The target is a DUF3572 domain-containing protein from Shinella.

Target sequence: MKRQKETPAREDADATALSILGWLAGEPELLSRFLALTGVAPGEVRNAVNDHGFLAGLVDFLMEHEPTLLAFSAATGIQPEAVVHAHAVLSGPHGGGDF

Starting nanobody sequence: QVQLVESGGGLVQAGGSLRLSCAASGLTDSIFVMGWFRQAPGKEREFVAAILLGRFPNYADSVKGRFTISRDNSKNTQYLQMNSLKPEDTAVYYCAAGVTVFVLREEYYDYWGQGTQVTVSS

Here is the predicted structure of the unmutated complex.
């Protein structure tokens, strides 16, 4: 059985990414733009939430647009620093100098 | 497919509380969002609250801070706790469920309950 146990940092980053999705659900113009960028249909999102690339994309979407990041933070109470941290965790390269 | 049954409506004085329940049955594995809408006499049905993934609530501005949506995953049941009720909250409340990620408009929801009346007297 390989439901890989993620590190605490990865679990926190995943939770942050899902919180972004939860916020976007009430922001239809932003959500539509995000989905258009990913090519994921609204009905496919329920499966996409298990995909690393999709979760990383949610964080990237906010990191690329500071006003959107600040609106998210104001609405949810999640500090921008938490999103920055999630970005660092989810954007890690495959063969990076992980020692 | 999916059946939704609301309960918990009734008559309450202003300032009071009610808790609405919505039990889902049938082929519920595809449901991604559950929500509440309401319709007052002579008005359009409007969004009240929704919960995405059983975890992430969204609220209409008119109810934020007074209403809380939650989900009991073990029972396929969602709840709407309504506190500090006002006469303006008087409406038929509808439970809804959808398979998409959008939550704010009724056209995003595929399944609907038959509604439960909430009446708030002054």
């Amino acid at each position: 059985m390989k439901r890989q146990k993620e590190t605490p940092a990865r679990e926190d980053a995943d939770a942050t990414a899902l919180s972004i999705l939860g916020w976007l659900a009430g922001e239809p113009e932003l959500l539509s733009r995000f989905l258009a960028l990913t090519g994921v249909a609204p009905g496919e999102v329920r499966n996409a939430v298990n995909d690393h690339g999709f979760l990383a994309g949610l964080v990237d979407f906010l990191m690329e647009h500071e006003p959107t990041l600040l609106a998210f933070s104001a609405a949810t109470g999640i500090q921008p620093e938490a999103v920055v941290h999630a970005h660092a965790v989810l954007s890690g390269p495959h063969g990076g100098g992980d020692f | 497919q999916v059946q939704l049954v609301e309960s918990g409506g009734g008559l309450v004085q202003a300032g009071g509380s009610l808790r609405l329940s919505c039990a889902a049955s049938g082929l519920t594995d595809s449901i991604f969002v559950m929500g509440w809408f309401r319709q007052a006499p002579g008005k359009e049905r409007e969004f009240v609250a929704a919960i995405l993934l059983g975890r992430f609530p969204n609220y209409a501005d008119s109810v934020k801070g007074r209403f809380t949506i939650s989900r009991d995953n073990s029972k396929n049941t969602q709840y709407l706790q309504m506190n500090s009720l006002k006469p303006e909250d008087t409406a038929v409340y509808y439970c809804a469920a959808g398979v998409t990620v959008f939550v704010l408009r009724e056209e995003y929801y595929d399944y609907w309950g038959q509604g439960t009346q909430v009446t708030v007297s002054s």

Every structure and every effect on binding described here is computed, not measured.

What happens with F56→Y, where the binder's CDR2 phenylalanine rests on target L18, S19 and G22? Predicted binding is essentially unchanged, and the starting design remains the running best. Tyrosine covers the same stretch of helix, so its hydroxyl appears to add little.

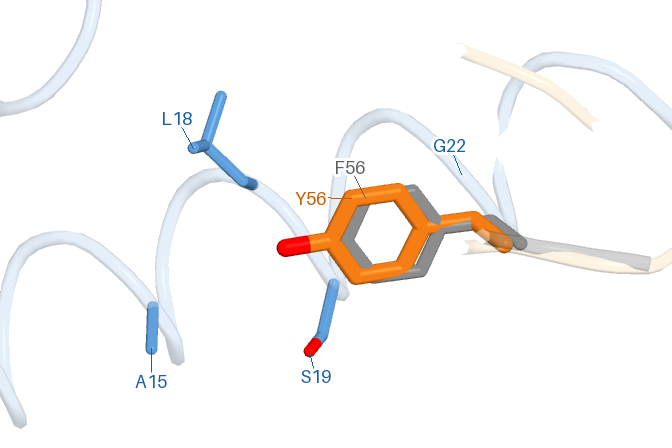
F56→Y is shown with the old side chain in gray, the new in orange, and target A15, L18, S19 and G22 in blue. Here and below, any dashes link polar atoms that lie close in one sampled model; the text counts only contacts that most of the models share.

How does L104→N fare, replacing a CDR3 leucine that lies against target G26 and P28? It brings a large predicted loss. Asparagine hydrogen-bonds to the G26 backbone but leaves P28, and contacts shift in CDR1 and CDR2. The bond probably cannot repay the lost nonpolar contact with proline.

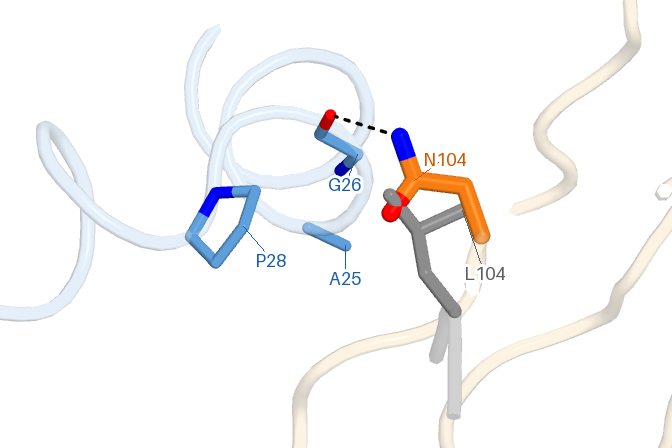
L104→N is shown beside target A25, G26 and P28.

What comes of V33→A, at a CDR1 position with no lasting contact with the target? Predicted binding is improved, and this design becomes the running best. Alanine has no lasting contact either, so the contacts do not explain the gain. A smaller side chain might help the neighboring loops settle.

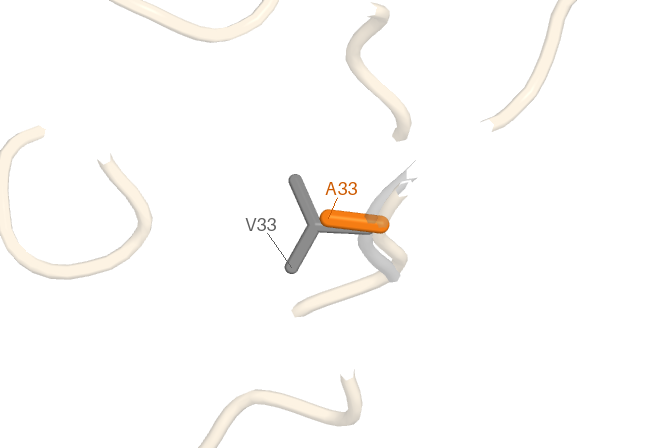
V33→A is shown with no target residue near enough to draw.

With A33 carried forward, what does T100→S do to a CDR3 threonine that touches target P42? It scores level with the running best and is not kept. Serine only grazes P42, and binder V101 loses touch with target L21. The threonine methyl seems to matter little.

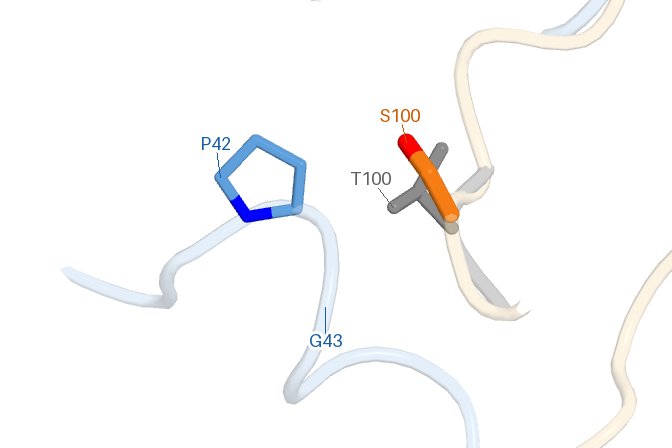
T100→S is shown beside target P42 and G43.

What about V103→W, where the CDR3 valine sits against target A25? This change is expected to hurt badly. The complex cannot be modelled reliably, so no new contacts can be read. Tryptophan may be too bulky for a position so close to the target helix.

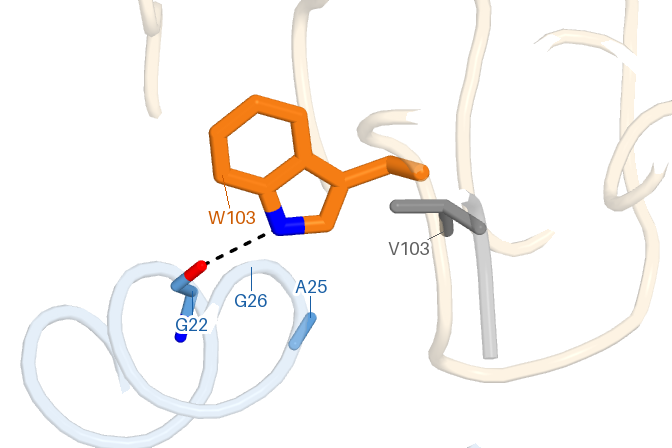
V103→W is shown with target G22, A25 and G26.

CDR1 residue F32 leans on target V45 and R46, so what follows from F32→E? Predicted binding is reduced. Glutamate touches target G43 and V45 and hydrogen-bonds to the backbone of V45 and R46, while binder L52 and V101 both part from target L21. An acid near an arginine looks attractive, but its modelled bonds go to the backbone, and they probably do not make up for the ring's nonpolar surface.

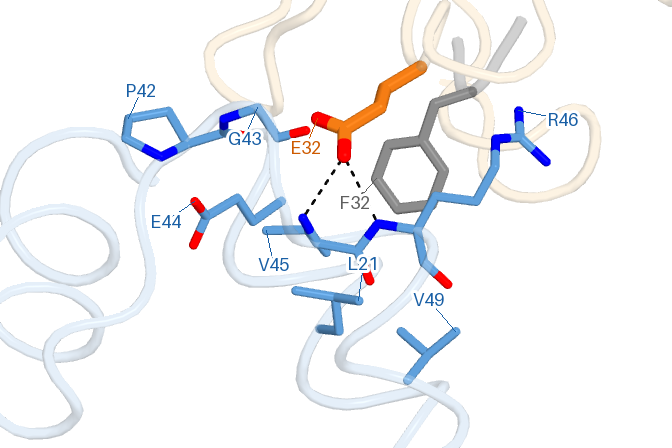
F32→E is shown with nearby target residues including G43, V45 and R46.

How does V101→F play out, given that this CDR3 valine meets target L21, L31 and V45? It scores below the running best. The ring keeps L21 and V45, loses L31, and reaches target L35, V49 and F54. Reaching farther is not the same as fitting better, and this hydrophobic patch may suit a compact side chain.

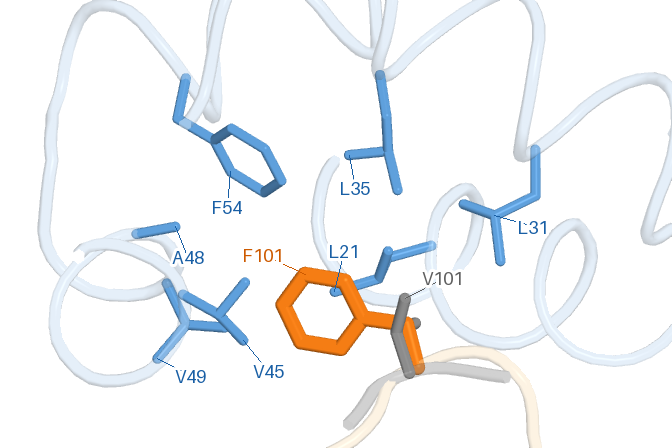
V101→F is shown among target residues including L21, L31, L35, V45, V49 and F54.

What does L104→Y make of the binder leucine's seat on target G26 and P28? Predicted binding is sharply reduced. Tyrosine keeps both contacts and hydrogen-bonds to the G26 backbone, but among other shifts, binder V103 leaves target A25 and binder L52 leaves target L21. Accommodating the ring may displace other parts of the interface.

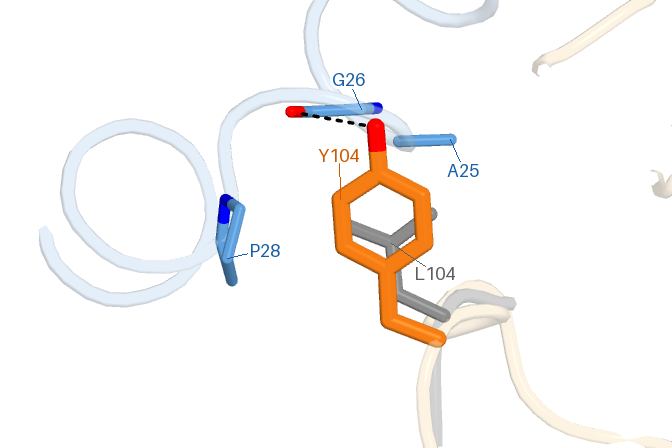
L104→Y is shown beside target A25, G26 and P28.

And V101→Q, at the binder valine surrounded by target L21, L31 and V45? The round ends in a large predicted loss, with no dependable placement of the binder. A likely cause is that these hydrocarbon side chains offer a polar amide no hydrogen-bonding partners.

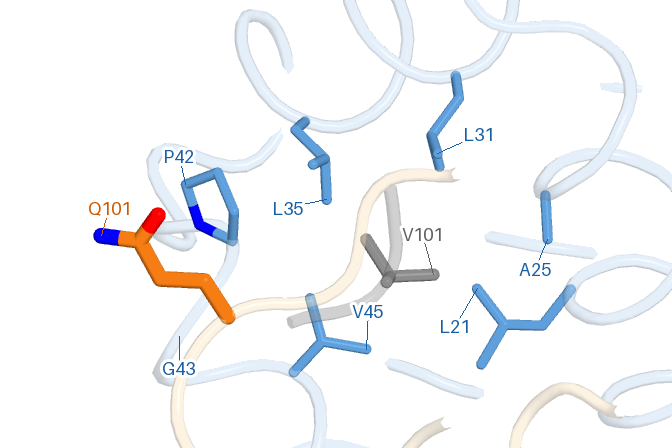
V101→Q is laid onto the earlier design's pose, near target residues including L21, L31 and V45.

Where does F56→T lead, replacing the binder ring that covers target L18, S19 and G22? The design scores far below the running best. Threonine hydrogen-bonds to the S19 backbone and touches target G22 and W23, leaving L18 to binder R55. Since tyrosine is tolerated here, a broad aromatic face is probably what this helix surface favors.

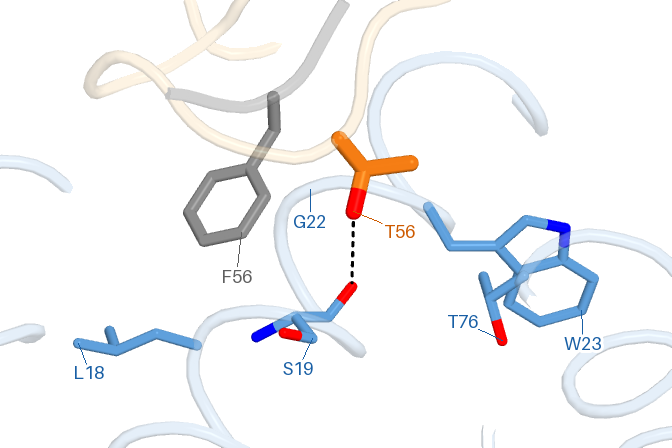
F56→T is shown with target residues including L18, S19, G22 and W23.

What is the effect of F32→R on the binder position that touches target V45 and R46? Predicted binding falls steeply, and the model settles on no trustworthy arrangement. Repulsion from target R46 may contribute, but glutamate also scores lower, so losing the hydrophobic ring is the likelier shared cause.

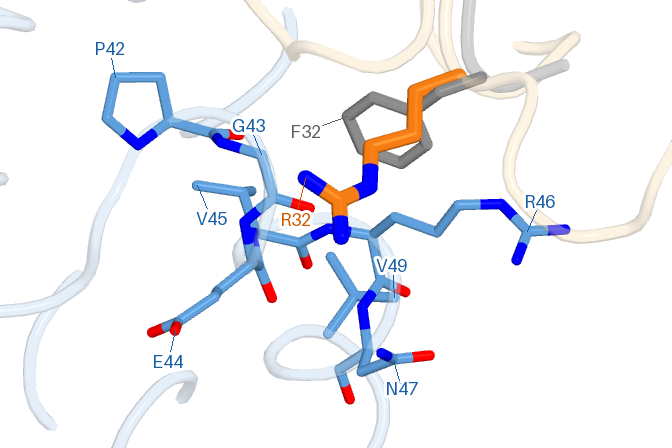
F32→R is laid onto the earlier design's pose, near target residues including V45, R46 and V49.

How about L104→F, again at the binder leucine lying on target G26 and P28? A large predicted loss follows. Phenylalanine touches the same residues, while binder L52 loses target L21, as it does with tyrosine at 104. That points to the ring's size or shape, more than tyrosine's hydroxyl, as the difficulty.

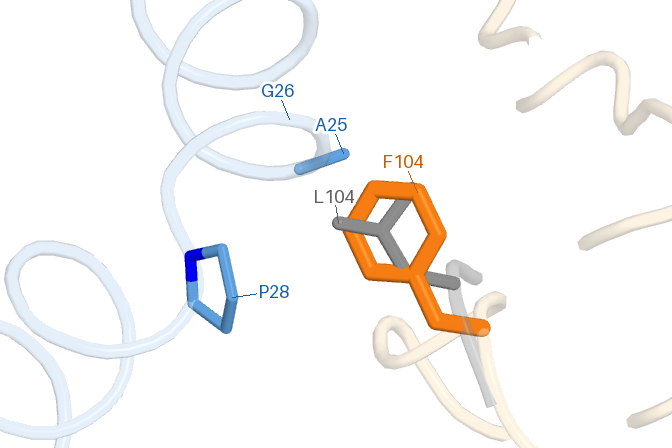
L104→F is shown beside target A25, G26 and P28.

What does L104→V do at that same contact with target G26 and P28? It is expected to hurt, though less than the other changes here. Valine retains both contacts, and binder V103 gains a backbone-to-backbone hydrogen bond with target A25. An aliphatic side chain seems preferred, with leucine's extra reach perhaps giving the closer fit.

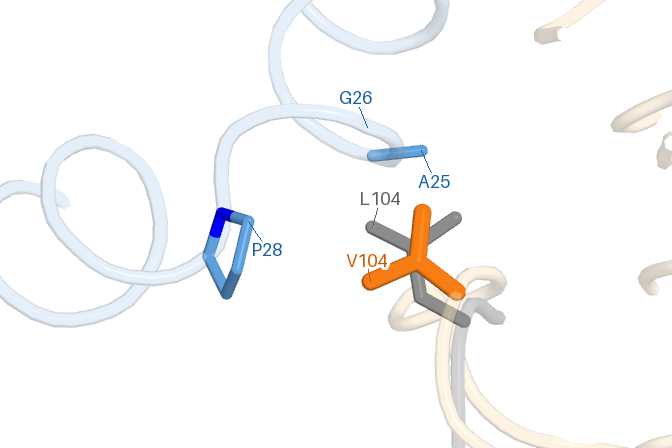
L104→V is shown beside target A25, G26 and P28.

With A33 now in the binder, how does F56→Y fare against target L18, S19 and G22, the phenylalanine's neighbors? Predicted binding is again about unchanged, and F56 stays. The contacts are the same, which supports the idea that either ring serves.

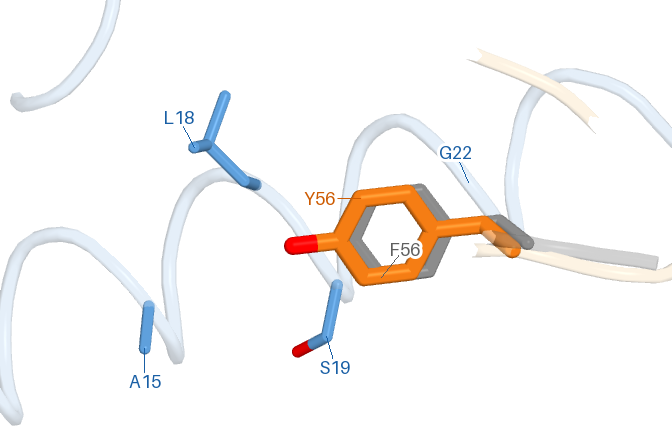
F56→Y is shown with target A15, L18, S19 and G22.

What results from F102→N, where the CDR3 ring spans target P28, L31, S32, L35 and P42? Predicted binding is greatly reduced. Asparagine holds on to P42 alone, and its small polar amide is probably a poor match for this mostly nonpolar surface.

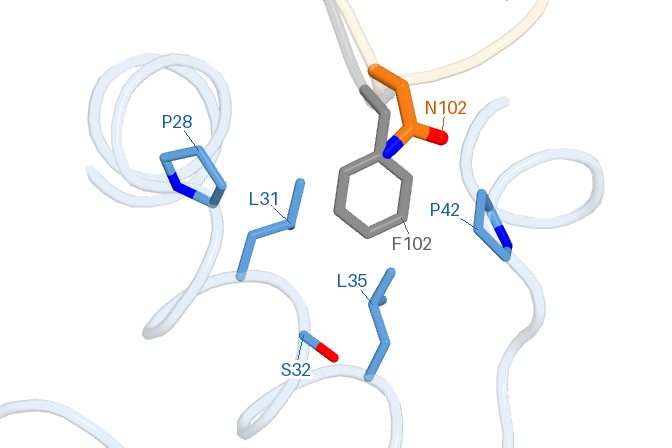
F102→N is shown with target P28, L31, S32, L35 and P42.

In the running best, CDR2 residue N58 hydrogen-bonds to the backbone of target G22 and G26, so what does N58→G do? The predicted loss is large. Glycine makes no lasting contact, binder L52 leaves target L21, and binder F56 leaves target G22, although new contacts form at target P42 and R46. Asparagine likely anchors CDR2 to the helix, and glycine's flexibility may add to the cost.

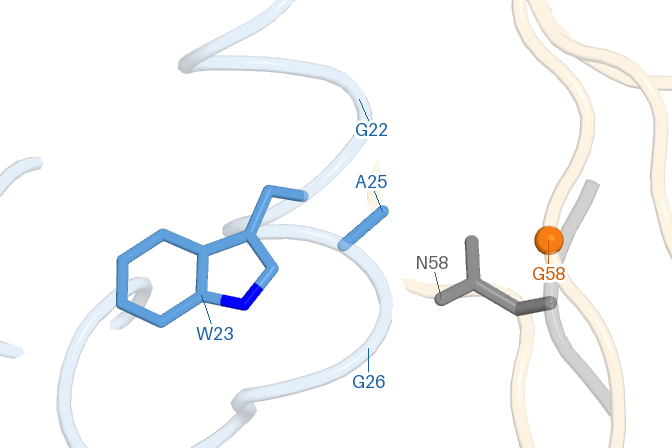
N58→G is shown with target G22, W23, A25 and G26.

What about F102→L, at the binder ring lying across target P28, L31, S32, L35 and P42? It yields a predicted gain and becomes the running best. Leucine keeps only P42, while binder T100 picks up target G43. Asparagine also keeps only P42 yet scores far lower, so the contacts at 102 do not explain the difference. Leucine may preserve hydrophobic character while letting the loop sit more comfortably.

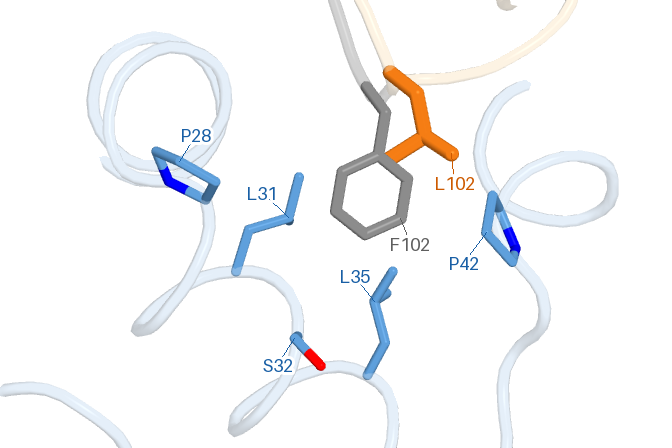
F102→L is shown with target P28, L31, S32, L35 and P42.

The best design overall carries V33→A/F102→L. It scores far above the start in predicted binding, and its interface is modelled with confidence.

Final sequence: QVQLVESGGGLVQAGGSLRLSCAASGLTDSIFAMGWFRQAPGKEREFVAAILLGRFPNYADSVKGRFTISRDNSKNTQYLQMNSLKPEDTAVYYCAAGVTVLVLREEYYDYWGQGTQVTVSS

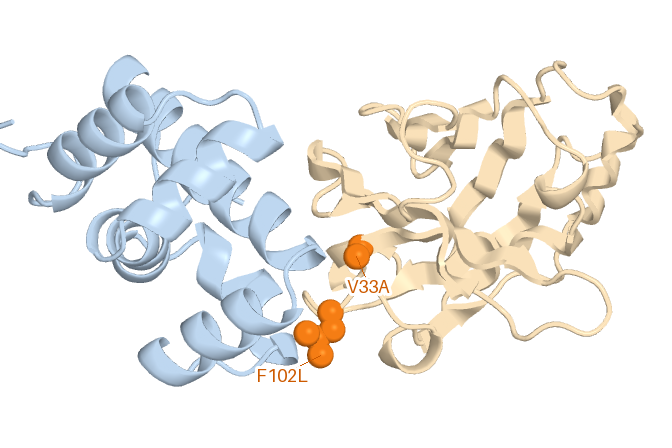
The final complex is shown with the target in pale blue, the binder in pale orange, and the changed side chains, A33 and L102, as orange spheres.

What, then, does this target want from a binder? The predictions favor a mostly hydrophobic face with carefully sized side chains. In CDR3, that means compact V101 against target L21, L31, P42 and V45, leucine at 102 against target P42, small V103 on target A25, and L104 over target G26 and P28. In the other loops, they favor F32 against target V45, R46 and V49, L52 on target L21, an aromatic ring at 56 along target L18, S19 and G22, and N58 bonded to the target backbone at G22. Away from direct contact, alanine is preferred to valine at binder position 33, while position 100 accepts threonine or serine.

On the binder, the predictions disfavor charge at 32, polar amides at 101, 102 and 104, aromatic bulk at 101, 103 and 104, and removal of the ring at 56 or the side chain at 58. Several changes add hydrogen bonds or contacts and still lower predicted binding, so the fit of each side chain appears to matter more than how much it touches.